The binder covered a surface on a DUF192 domain-containing protein from Halomonas, made up of a largely hydrophobic helical stretch, a short strand and the surrounding loops.

Target sequence: MGYKSGKIYNLNSNEVLFSQSVCPEGFLARLRGLQWRAELNEDQAWWFRSCNSVHTFGMKFSLDVIHLSDNGMIIKIDEHIKKRRISFSSKGSTVVEIKAGLAASKGLKCGIFLGWSNA

Starting sequence of the 78-residue minibinder: DLETKVKIRITTEKGEVIDMTVTYDEFRARLAAAGPPGYDAGAVKDDPASVREALTRLAARDDPNAVVVVEQVRVPAQ

The two are predicted to dock like this:
């Protein structure tokens, strides 16, 4: 299965927010998602390109789910999404999944721009 | 109280395994999220052959030797 490693930045400040981030590429990696994986730590995030809807079916831990527009602007944050839920944004282009609570603790809110950089 | 789910196993050529047991609606949601831009997950029918066909076609893009097994089951509702 194909994955890219990278970092997620706050583009407004150039701060690295998540230094051990993963972008799943290809169908199988995207289908598998976070299921049966260990809970994310503070430096880890998943960056789902071309995605405006994610689900938590079969997950064992809660997440913060961030929806980005096509230019990387945060347009919706669903904090502490529990299992068996769907997070959706009709205008979203990218989804970022992070450990529950980190959106708040890092001060992430709508209007902030996020970017991806390959490792 | 029973609900219909599909039990899916995808095994890659390298022996990596993806397992899930989901309703057809949950499956279509996962498929929409995982599929390429513009993929019509809504076209997948509530039937194991339709699920297997969609998975086989999409999985082959990553691994043409991936094996897809799909079985419909009826399980207690949660």
């Amino acid at each position: 299965m194909g994955y890219k490693s990278g970092k997620i930045y706050n583009l407004n400040s150039n701060e690295v927010l998540f230094s051990q981030s993963v972008c799943p590429e290809g169908f199988l990696a995207r289908l598998r998602g976070l299921q049966w994986r260990a809970e994310l730590n503070e430096d880890q995030a998943w960056w789902f390109r071309s995605c405006n809807s994610v689900h938590t079916f079969g997950m064992k831990f809660s997440l913060d789910v961030i929806h980005l527009s096509d230019n990387g602007m945060i347009i919706k944050i669903d904090e502490h999404i529990k299992k068996r839920r769907i997070s959706f944004s009709s205008k979203g282009s990218t989804v970022v999944e992070i450990k529950a609570g980190l959106a708040a603790s890092k001060g992430l809110k709508c209007g902030i721009f996020l970017g991806w950089s390959n490792a | 109280d029973l609900e219909t789910k599909v039990k899916i196993r995808i095994t890659t050529e390298k022996g990596e395994v993806i397992d899930m047991t989901v309703t057809y609606d949950e499956f279509r949601a996962r498929l929409a999220a995982a599929g390429p831009p513009g993929y019509d997950a809504g076209a997948v029918k509530d039937d194991p052959a339709s699920v297997r066909e969609a998975l086989t076609r999409l999985a082959a893009r990553d691994d043409p030797n991936a094996v897809v097994v799909v079985e419909q089951v009826r399980v207690p509702a949660q």

All structures and changes in binding were predicted by computation, and none was checked experimentally. Each variant was made from, and compared with, the best design so far, here called the working design. Mutations always refer to the binder.

## Variant 1

The mutation p.Val17Ala shortened a second-strand residue that only grazed target Arg32. Following this change, the complex was predicted to show essentially unchanged binding. Ala17 brushed target Arg32 and Trp36, and binder Glu16 lost a hydrogen bond. The valine probably contributed little, and the starting design remained the working design.

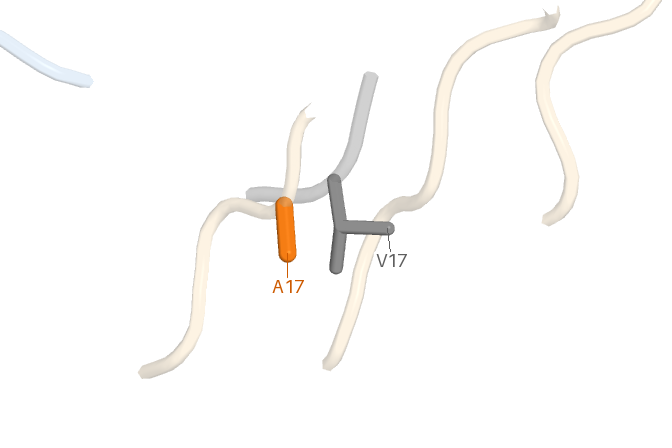
Close-up of p.Val17Ala, with the old side chain gray and the new one orange; target residues, blue in these views, are too distant to appear. Only one of the repeated predictions is pictured each time, with dashes for its possible hydrogen bonds; a bond that most other predictions lack is treated as absent in the text.

## Variant 2

In p.Val17Ser + p.Leu31Phe, the same valine changed along with a first-helix leucine that packed against target Phe27. Predicted affinity stayed about level with the working design. Phe31 kept that packing, while Ser17 skimmed target Met1 and Arg32. The larger ring apparently offered no advantage, and neither mutation was kept.

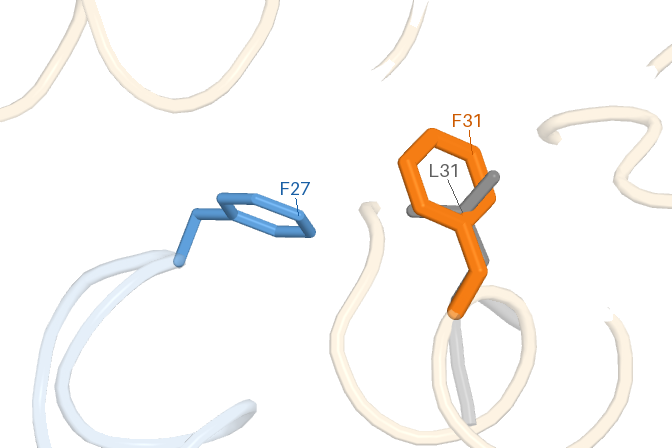
The p.Leu31Phe site beside target Phe27.

## Variant 3

The variant p.Ile10Tyr + p.Ala34Ile + p.Leu55Ile altered three packing residues: Ile10 lay against target Leu28, Ala34 against target Phe27, Arg30 and Leu31, and Leu55 against target Phe27. Together, these mutations were predicted to disfavor binding strongly. The binder could not be placed reliably, leaving the cause unresolved, although crowding around the target helix was plausible. The variant was discarded.

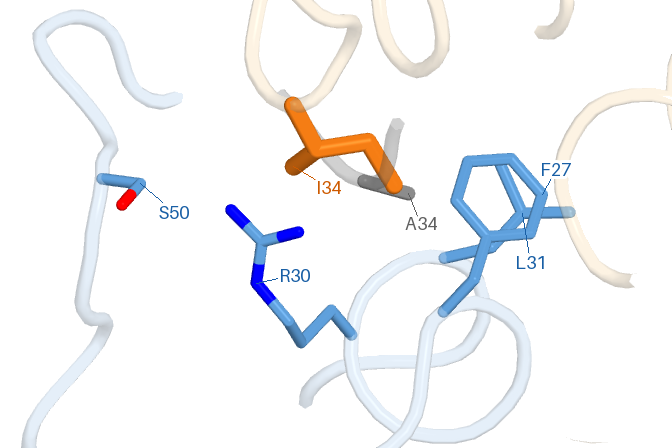
The p.Ala34Ile site among target Phe27, Arg30, Leu31 and Ser50.

## Variant 4

In p.Glu16Leu + p.Glu26Lys + p.Pro37Ile, the original residues contacted target Met1, Phe57 and Ser50, respectively. The modelled complex showed impaired binding. Leu16 and Ile37 found additional packing, but the hydrogen bond to the target Met1 backbone disappeared, and Lys26 sat near target Arg84. Repulsion between these positive charges may have contributed, and the set was dropped.

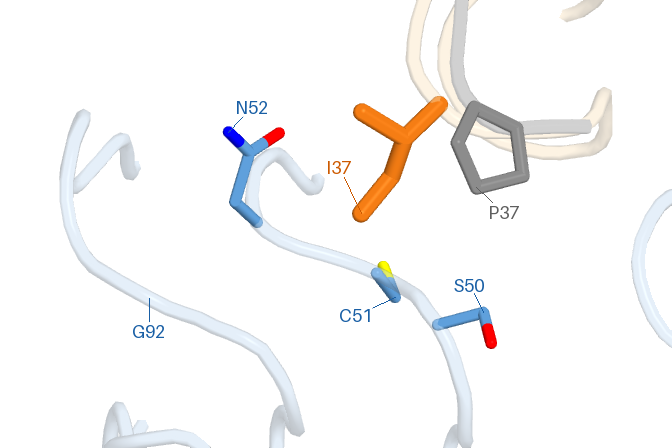
The p.Pro37Ile site with target Ser50, Cys51, Asn52 and Gly92, the old binder superimposed on the new pose.

## Variant 5

The variant p.Glu26Ser + p.Gly35Ile + p.Leu55Ala replaced a glutamate resting on target Phe57, a loop glycine skimming target Phe27 and Arg30, and a second-helix leucine against target Phe27. A loss in affinity was predicted. Ser26 still met target Phe57 and Ile35 packed on target Phe27, but Ala55 hardly reached that ring. The added packing may not have repaid what was removed, and nothing was retained.

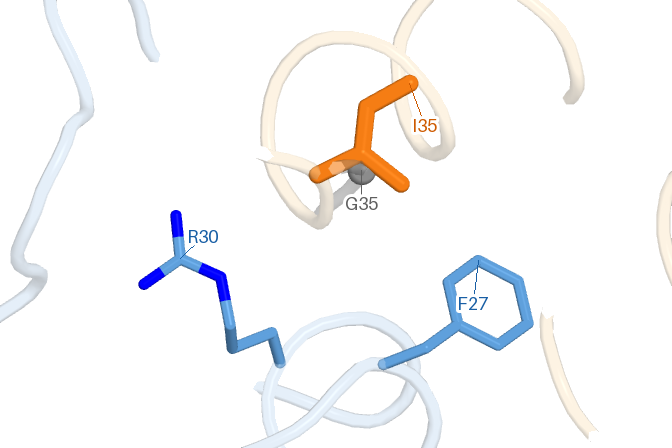
The p.Gly35Ile site near target Phe27 and Arg30.

## Variant 6

In p.Arg30Leu + p.Gly35Ala + p.Asp47Thr, the arginine had packed on target His55 and hydrogen-bonded to target Gln35 and the Phe57 backbone. Binder Gly35 made only glancing contacts, and Asp47 no persistent ones. The combination was computed to disfavor binding severely. With no trustworthy pose, the loss could not be assigned to any one mutation, and the variant was rejected.

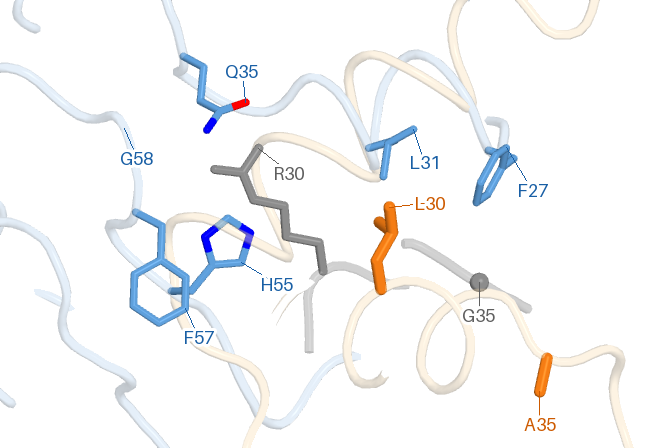
The p.Arg30Leu + p.Gly35Ala sites, overlaid on the earlier pose, with target Phe27, Leu31, Gln35, His55, Phe57 and Gly58.

## Variant 7

The pair p.Ala34Val + p.Leu58Gly changed two residues that packed against target Phe27. The complex was predicted to bind much as before. Val34 kept the alanine's packing partners, Gly58 scarcely reached the ring, and binder Ala29 gained contact with target Phe57. Backbone hydrogen bonds from binder positions 33 and 34 to target Arg30 were lost. Gains and losses may have balanced, and the working design stood.

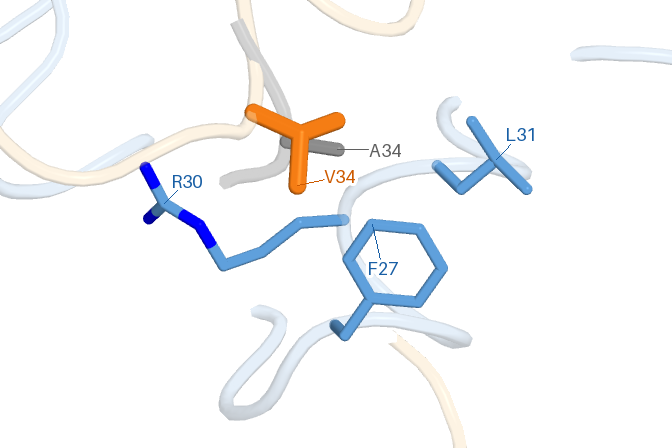
The p.Ala34Val site facing target Phe27, Arg30 and Leu31.

## Variant 8

The variant p.Glu26Trp + p.Arg30Asn + p.Asp62Ile replaced two residues contacting target Phe57, plus a second-helix aspartate hydrogen-bonded to the backbone of target Phe27 and Leu28. Predicted affinity fell sharply, and no dependable pose emerged. Isoleucine's side chain cannot accept hydrogen bonds, which offered one possible explanation among three simultaneous changes. None was kept.

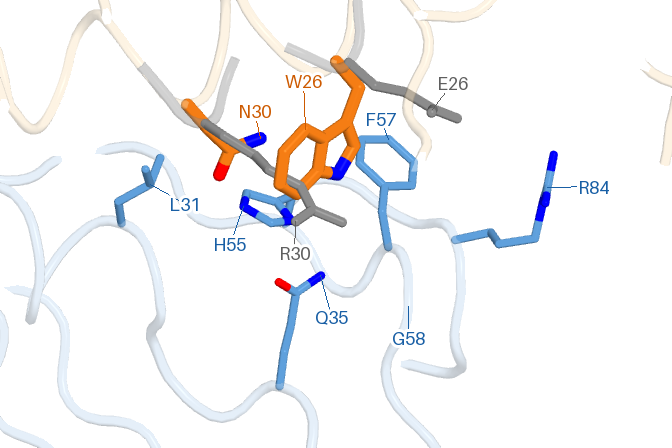
The p.Glu26Trp + p.Arg30Asn sites, overlaid on the earlier pose, with target Leu31, Gln35, His55, Phe57, Gly58 and Arg84.

## Variant 9

In p.Thr12Arg + p.Ala34Val + p.Ala59Ile, Thr12 had grazed target Leu28, Ala59 had packed against it, and Ala34 had rested on the same helix. These mutations were predicted to disfavor binding heavily and gave no reliable placement. Because Val34 had been tolerated in variant 7, the added bulk around target Leu28 was the likelier cause. The variant was set aside.

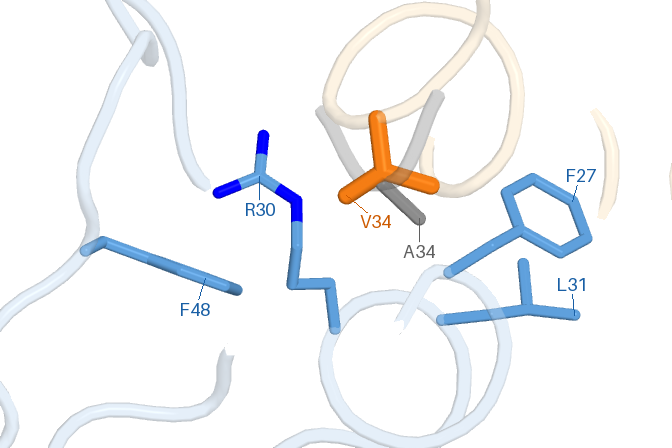
The p.Ala34Val site with target Phe27, Arg30, Leu31 and Phe48.

## Variant 10

The pair p.Leu31Ala + p.Gln78Leu changed a leucine against target Phe27 and the terminal glutamine, which brushed target Arg84. Modelled binding was about the same. Ala31 only skimmed the ring, Leu78 had no lasting contact, and binder Arg30 lost its hydrogen bond to target Phe57. Position 31 thus seemed tolerant of size, but the pair was not adopted.

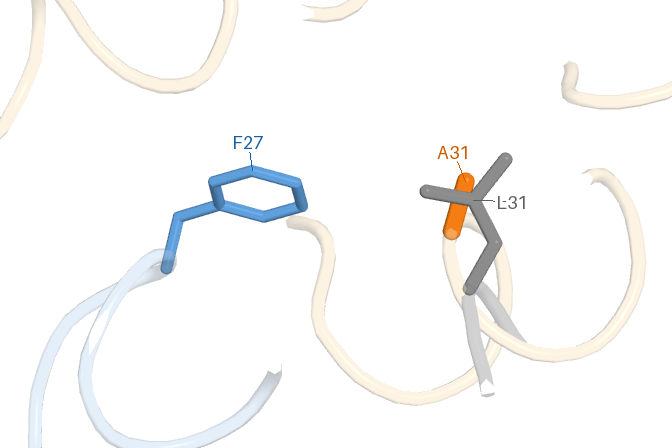
The p.Leu31Ala site beside target Phe27.

## Variant 11

In p.Glu16Asp + p.Ala33Ser + p.Gly35Ala, Glu16 had hydrogen-bonded to the target Met1 backbone, Ala33 had bonded through its own backbone to target Arg30, and Gly35 had grazed the target helix. A gain in affinity was predicted. Ser33 kept its backbone bond and added one to the backbone of target Ser53. Asp16 retained only packing, Ala35 remained peripheral, and binder Ala29 met target Phe57. A small hydroxyl plausibly suited the target strand's polar backbone, although its effect was not isolated. This became the working design.

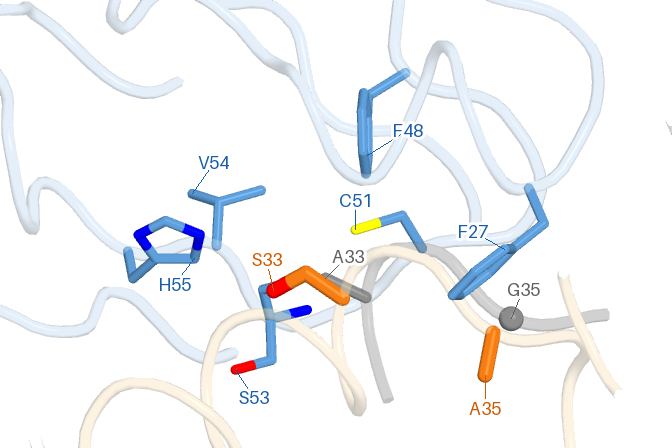
The p.Ala33Ser + p.Gly35Ala sites with target Phe27, Phe48, Cys51, Ser53, Val54 and His55.

## Variant 12

The pair p.Leu31Tyr + p.Asp62Val replaced a leucine against target Phe27 and the aspartate bonded to the target helix's backbone. The mutations were predicted to disfavor binding greatly, and the binder's position became uncertain. Since phenylalanine and alanine had been tolerated at position 31, suspicion fell mainly on the nonpolar Val62. Both were discarded.

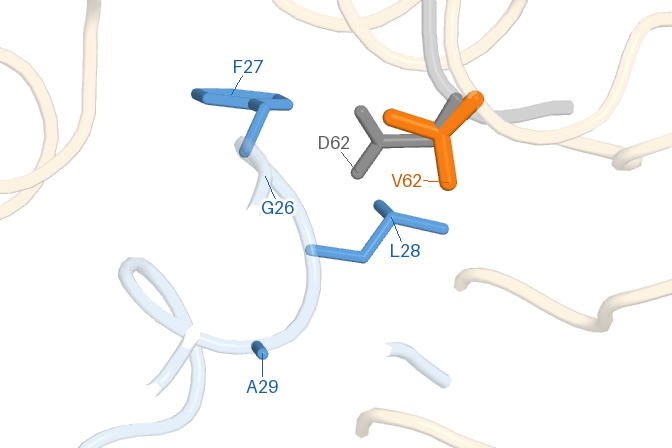
The p.Asp62Val site beside target Gly26, Phe27, Leu28 and Ala29.

## Variant 13

In p.Ser33Arg + p.Asp62Asn, both original side chains had hydrogen-bonded to the target backbone, at Ser53 and at Phe27 and Leu28, respectively. The computed complex showed little change in binding. Arg33 packed on target Phe48 and Cys51 and formed a salt bridge with target Glu97. Asn62 lost the aspartate's bonds, and a salt bridge between binder Glu26 and target Arg84 also disappeared. The arginine may have offset these losses, and the working design stayed.

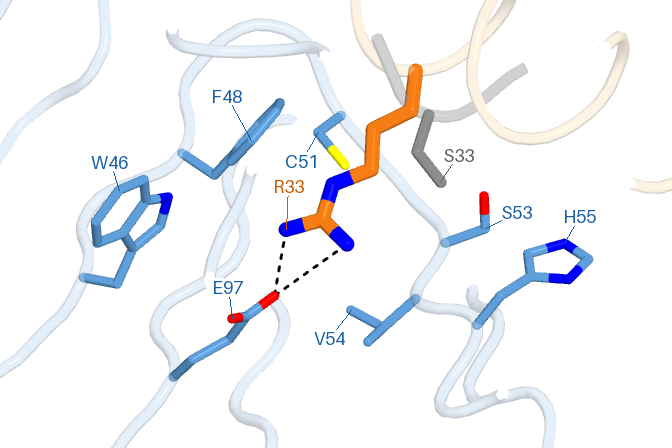
The p.Ser33Arg site with target Trp46, Phe48, Cys51, Ser53, Val54, His55 and Glu97.

## Variant 14

The variant p.Asp16Met + p.Ala29Leu + p.Ala34Tyr enlarged residues touching target Met1, Phe57 and the helix, respectively. Predicted affinity remained roughly at parity. Met16 packed on target Tyr3, Leu28 and Arg32, and Leu29 reached target Ile86. Tyr34 exchanged target Phe27 for Phe48 and His55, while binder Arg30 lost its bond to target Gln35. The extra bulk appeared to redistribute contacts without net benefit and was not retained.

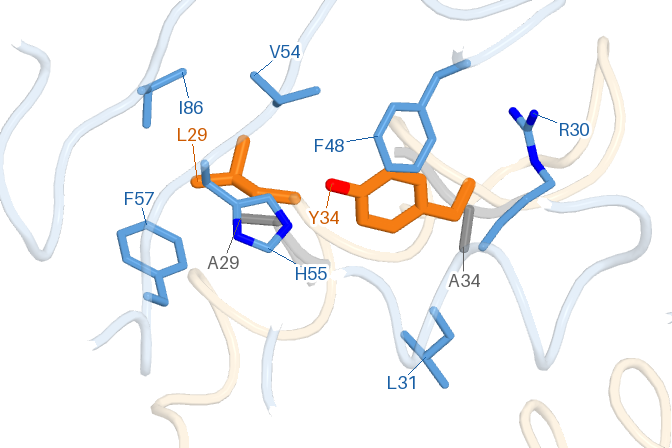
The p.Ala29Leu + p.Ala34Tyr sites with target Arg30, Leu31, Phe48, Val54, His55, Phe57 and Ile86.

## Variant 15

The pair p.Ile10Phe + p.Leu58Val altered residues against target Leu28 and Phe27, respectively. It was predicted to disfavor binding markedly. Both replacements kept their partners, but binder Ala59 shifted from target Leu28 to Phe27, Asp62 lost packing on that ring, and Glu26 lost its salt bridge. As in variant 3, an aromatic residue at position 10 may have crowded the target helix. The pair was rejected.

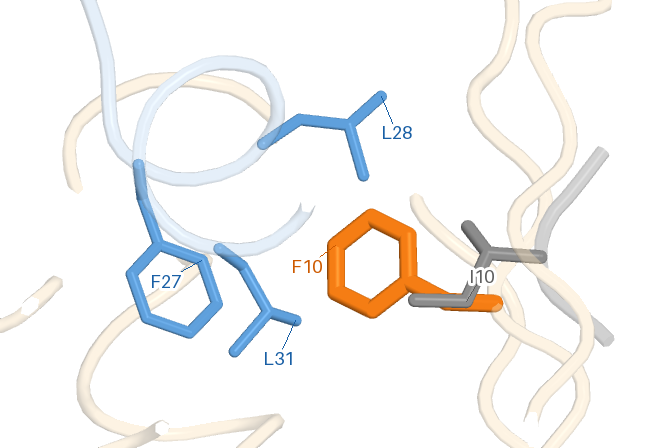
The p.Ile10Phe site with target Phe27, Leu28 and Leu31.

## Variant 16

The single mutation p.Arg30Leu removed an arginine that hydrogen-bonded to target Gln35 and the Phe57 backbone and packed on target His55 and Phe57. The complex was predicted to show improved binding. Leu30 packed against target Leu31, Leu34 and His55, while binder Ser33 gained contact with target Leu34 and a further bond to target Ser53. Burying a nonpolar side chain beside leucines probably outweighed the lost hydrogen bonds. The failure of variant 6 therefore seemed to depend on its other mutations or its different background. Leu30 entered the working design.

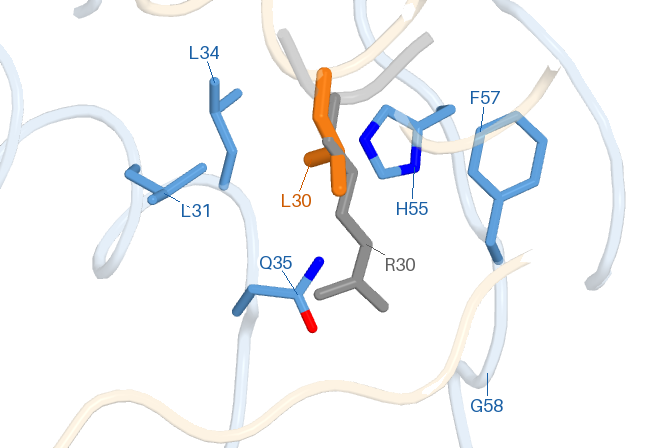
The p.Arg30Leu site with target Leu31, Leu34, Gln35, His55, Phe57 and Gly58.

## Variant 17

In p.Glu3Gln + p.Asp16Tyr + p.Ala34Leu, Glu3 had brushed target Arg84, Asp16 had packed on target Met1, and Ala34 had lain against the target helix. A large loss in affinity was predicted. Tyr16 and Leu34 added packing on target Arg32 and Leu34, respectively, but binder Ser33 lost a hydrogen bond to target Ser53. The enlarged residues may have disturbed the fit, although size at position 34 alone could not explain it, given variant 14. Nothing was kept.

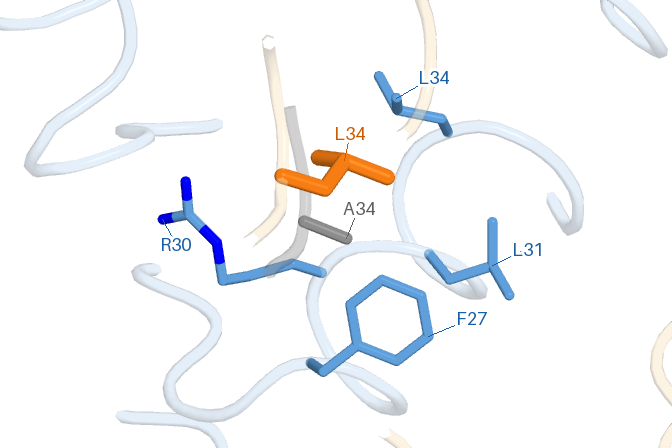
The p.Ala34Leu site among target Phe27, Arg30, Leu31 and Leu34.

## Variant 18

The pair p.Phe27Leu + p.Ala29Glu changed a first-helix phenylalanine without persistent target contacts and an alanine against target Phe57. Its predicted influence on binding was about neutral. Leu27 stayed clear of the target, while Glu29 hydrogen-bonded to target His55 and packed on target Ile86. The cost of desolvating a carboxylate may have cancelled that gain, and the pair was not adopted.

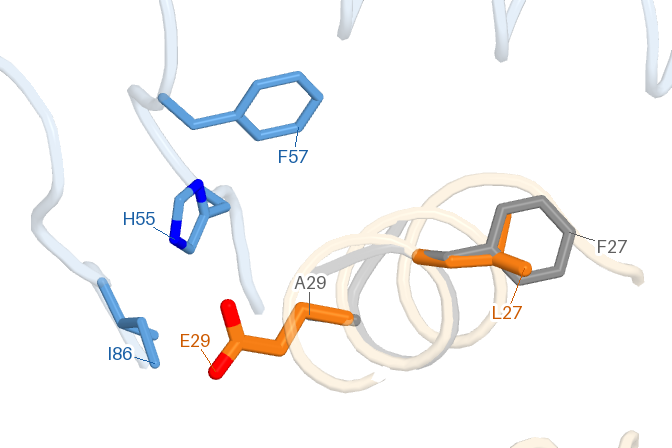
The p.Phe27Leu + p.Ala29Glu sites with target His55, Phe57 and Ile86.

## Variant 19

In p.Phe27Leu + p.Asp47Ser, neither the helix phenylalanine nor the loop aspartate had made sustained contact with the target. Following these mutations, the modelled complex showed improved binding. Neither replacement formed a stable contact, and binder Ser33 lost its packing on target Leu34, so the contacts did not explain the gain. Both mutations were carried forward.

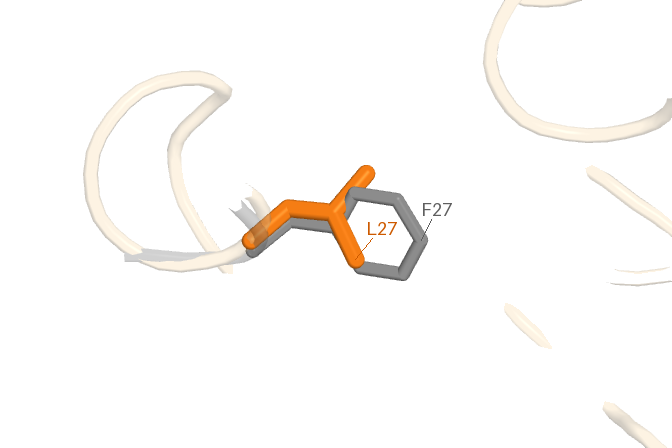
The p.Phe27Leu site, with no target residue near enough to be drawn.

## The final design

Variant 19 was the best design overall, with a confidently modelled interface and far better predicted binding than the start. It carried p.Glu16Asp + p.Phe27Leu + p.Arg30Leu + p.Ala33Ser + p.Gly35Ala + p.Asp47Ser.

Final sequence: DLETKVKIRITTEKGDVIDMTVTYDELRALLASAAPPGYDAGAVKDSPASVREALTRLAARDDPNAVVVVEQVRVPAQ

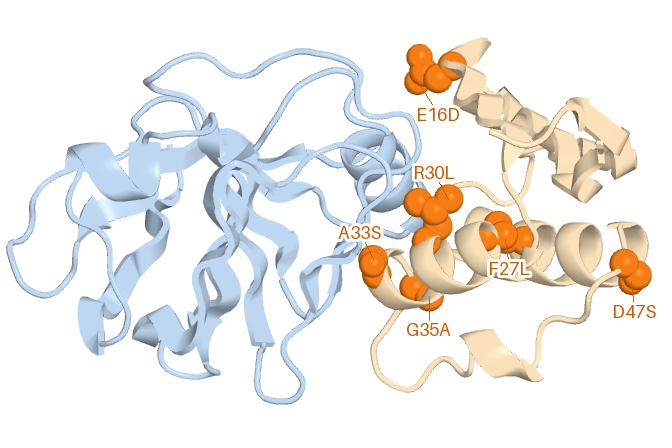
The final complex, with the target pale blue, the binder pale orange and side chains differing from the start as orange spheres.

The predictions favored a nonpolar cradle around target Phe27, Leu28 and Leu31, built from binder Ile10, Ile18, Met20, Leu31, Ala34, Leu55, Leu58 and Ala59. Leucine was preferred to arginine at binder position 30, the only gain traced to a single mutation.

Around this core, the favored design placed small or acidic side chains at polar sites. Binder Ser33 hydrogen-bonded to target Ser53, and Asp62 to the backbone of target Phe27 and Leu28. Binder Asp16 and Glu26 formed salt bridges with target Arg32 and Arg84, respectively.

The predictions argued against aromatic residues at binder position 10, branched hydrophobic residues at 62, added bulk at 12 and 59, and positive charge at 26, although each was tested only alongside other mutations. Enlarging Ala34 never accompanied a predicted gain, so a compact side chain remained the favored choice against the target helix.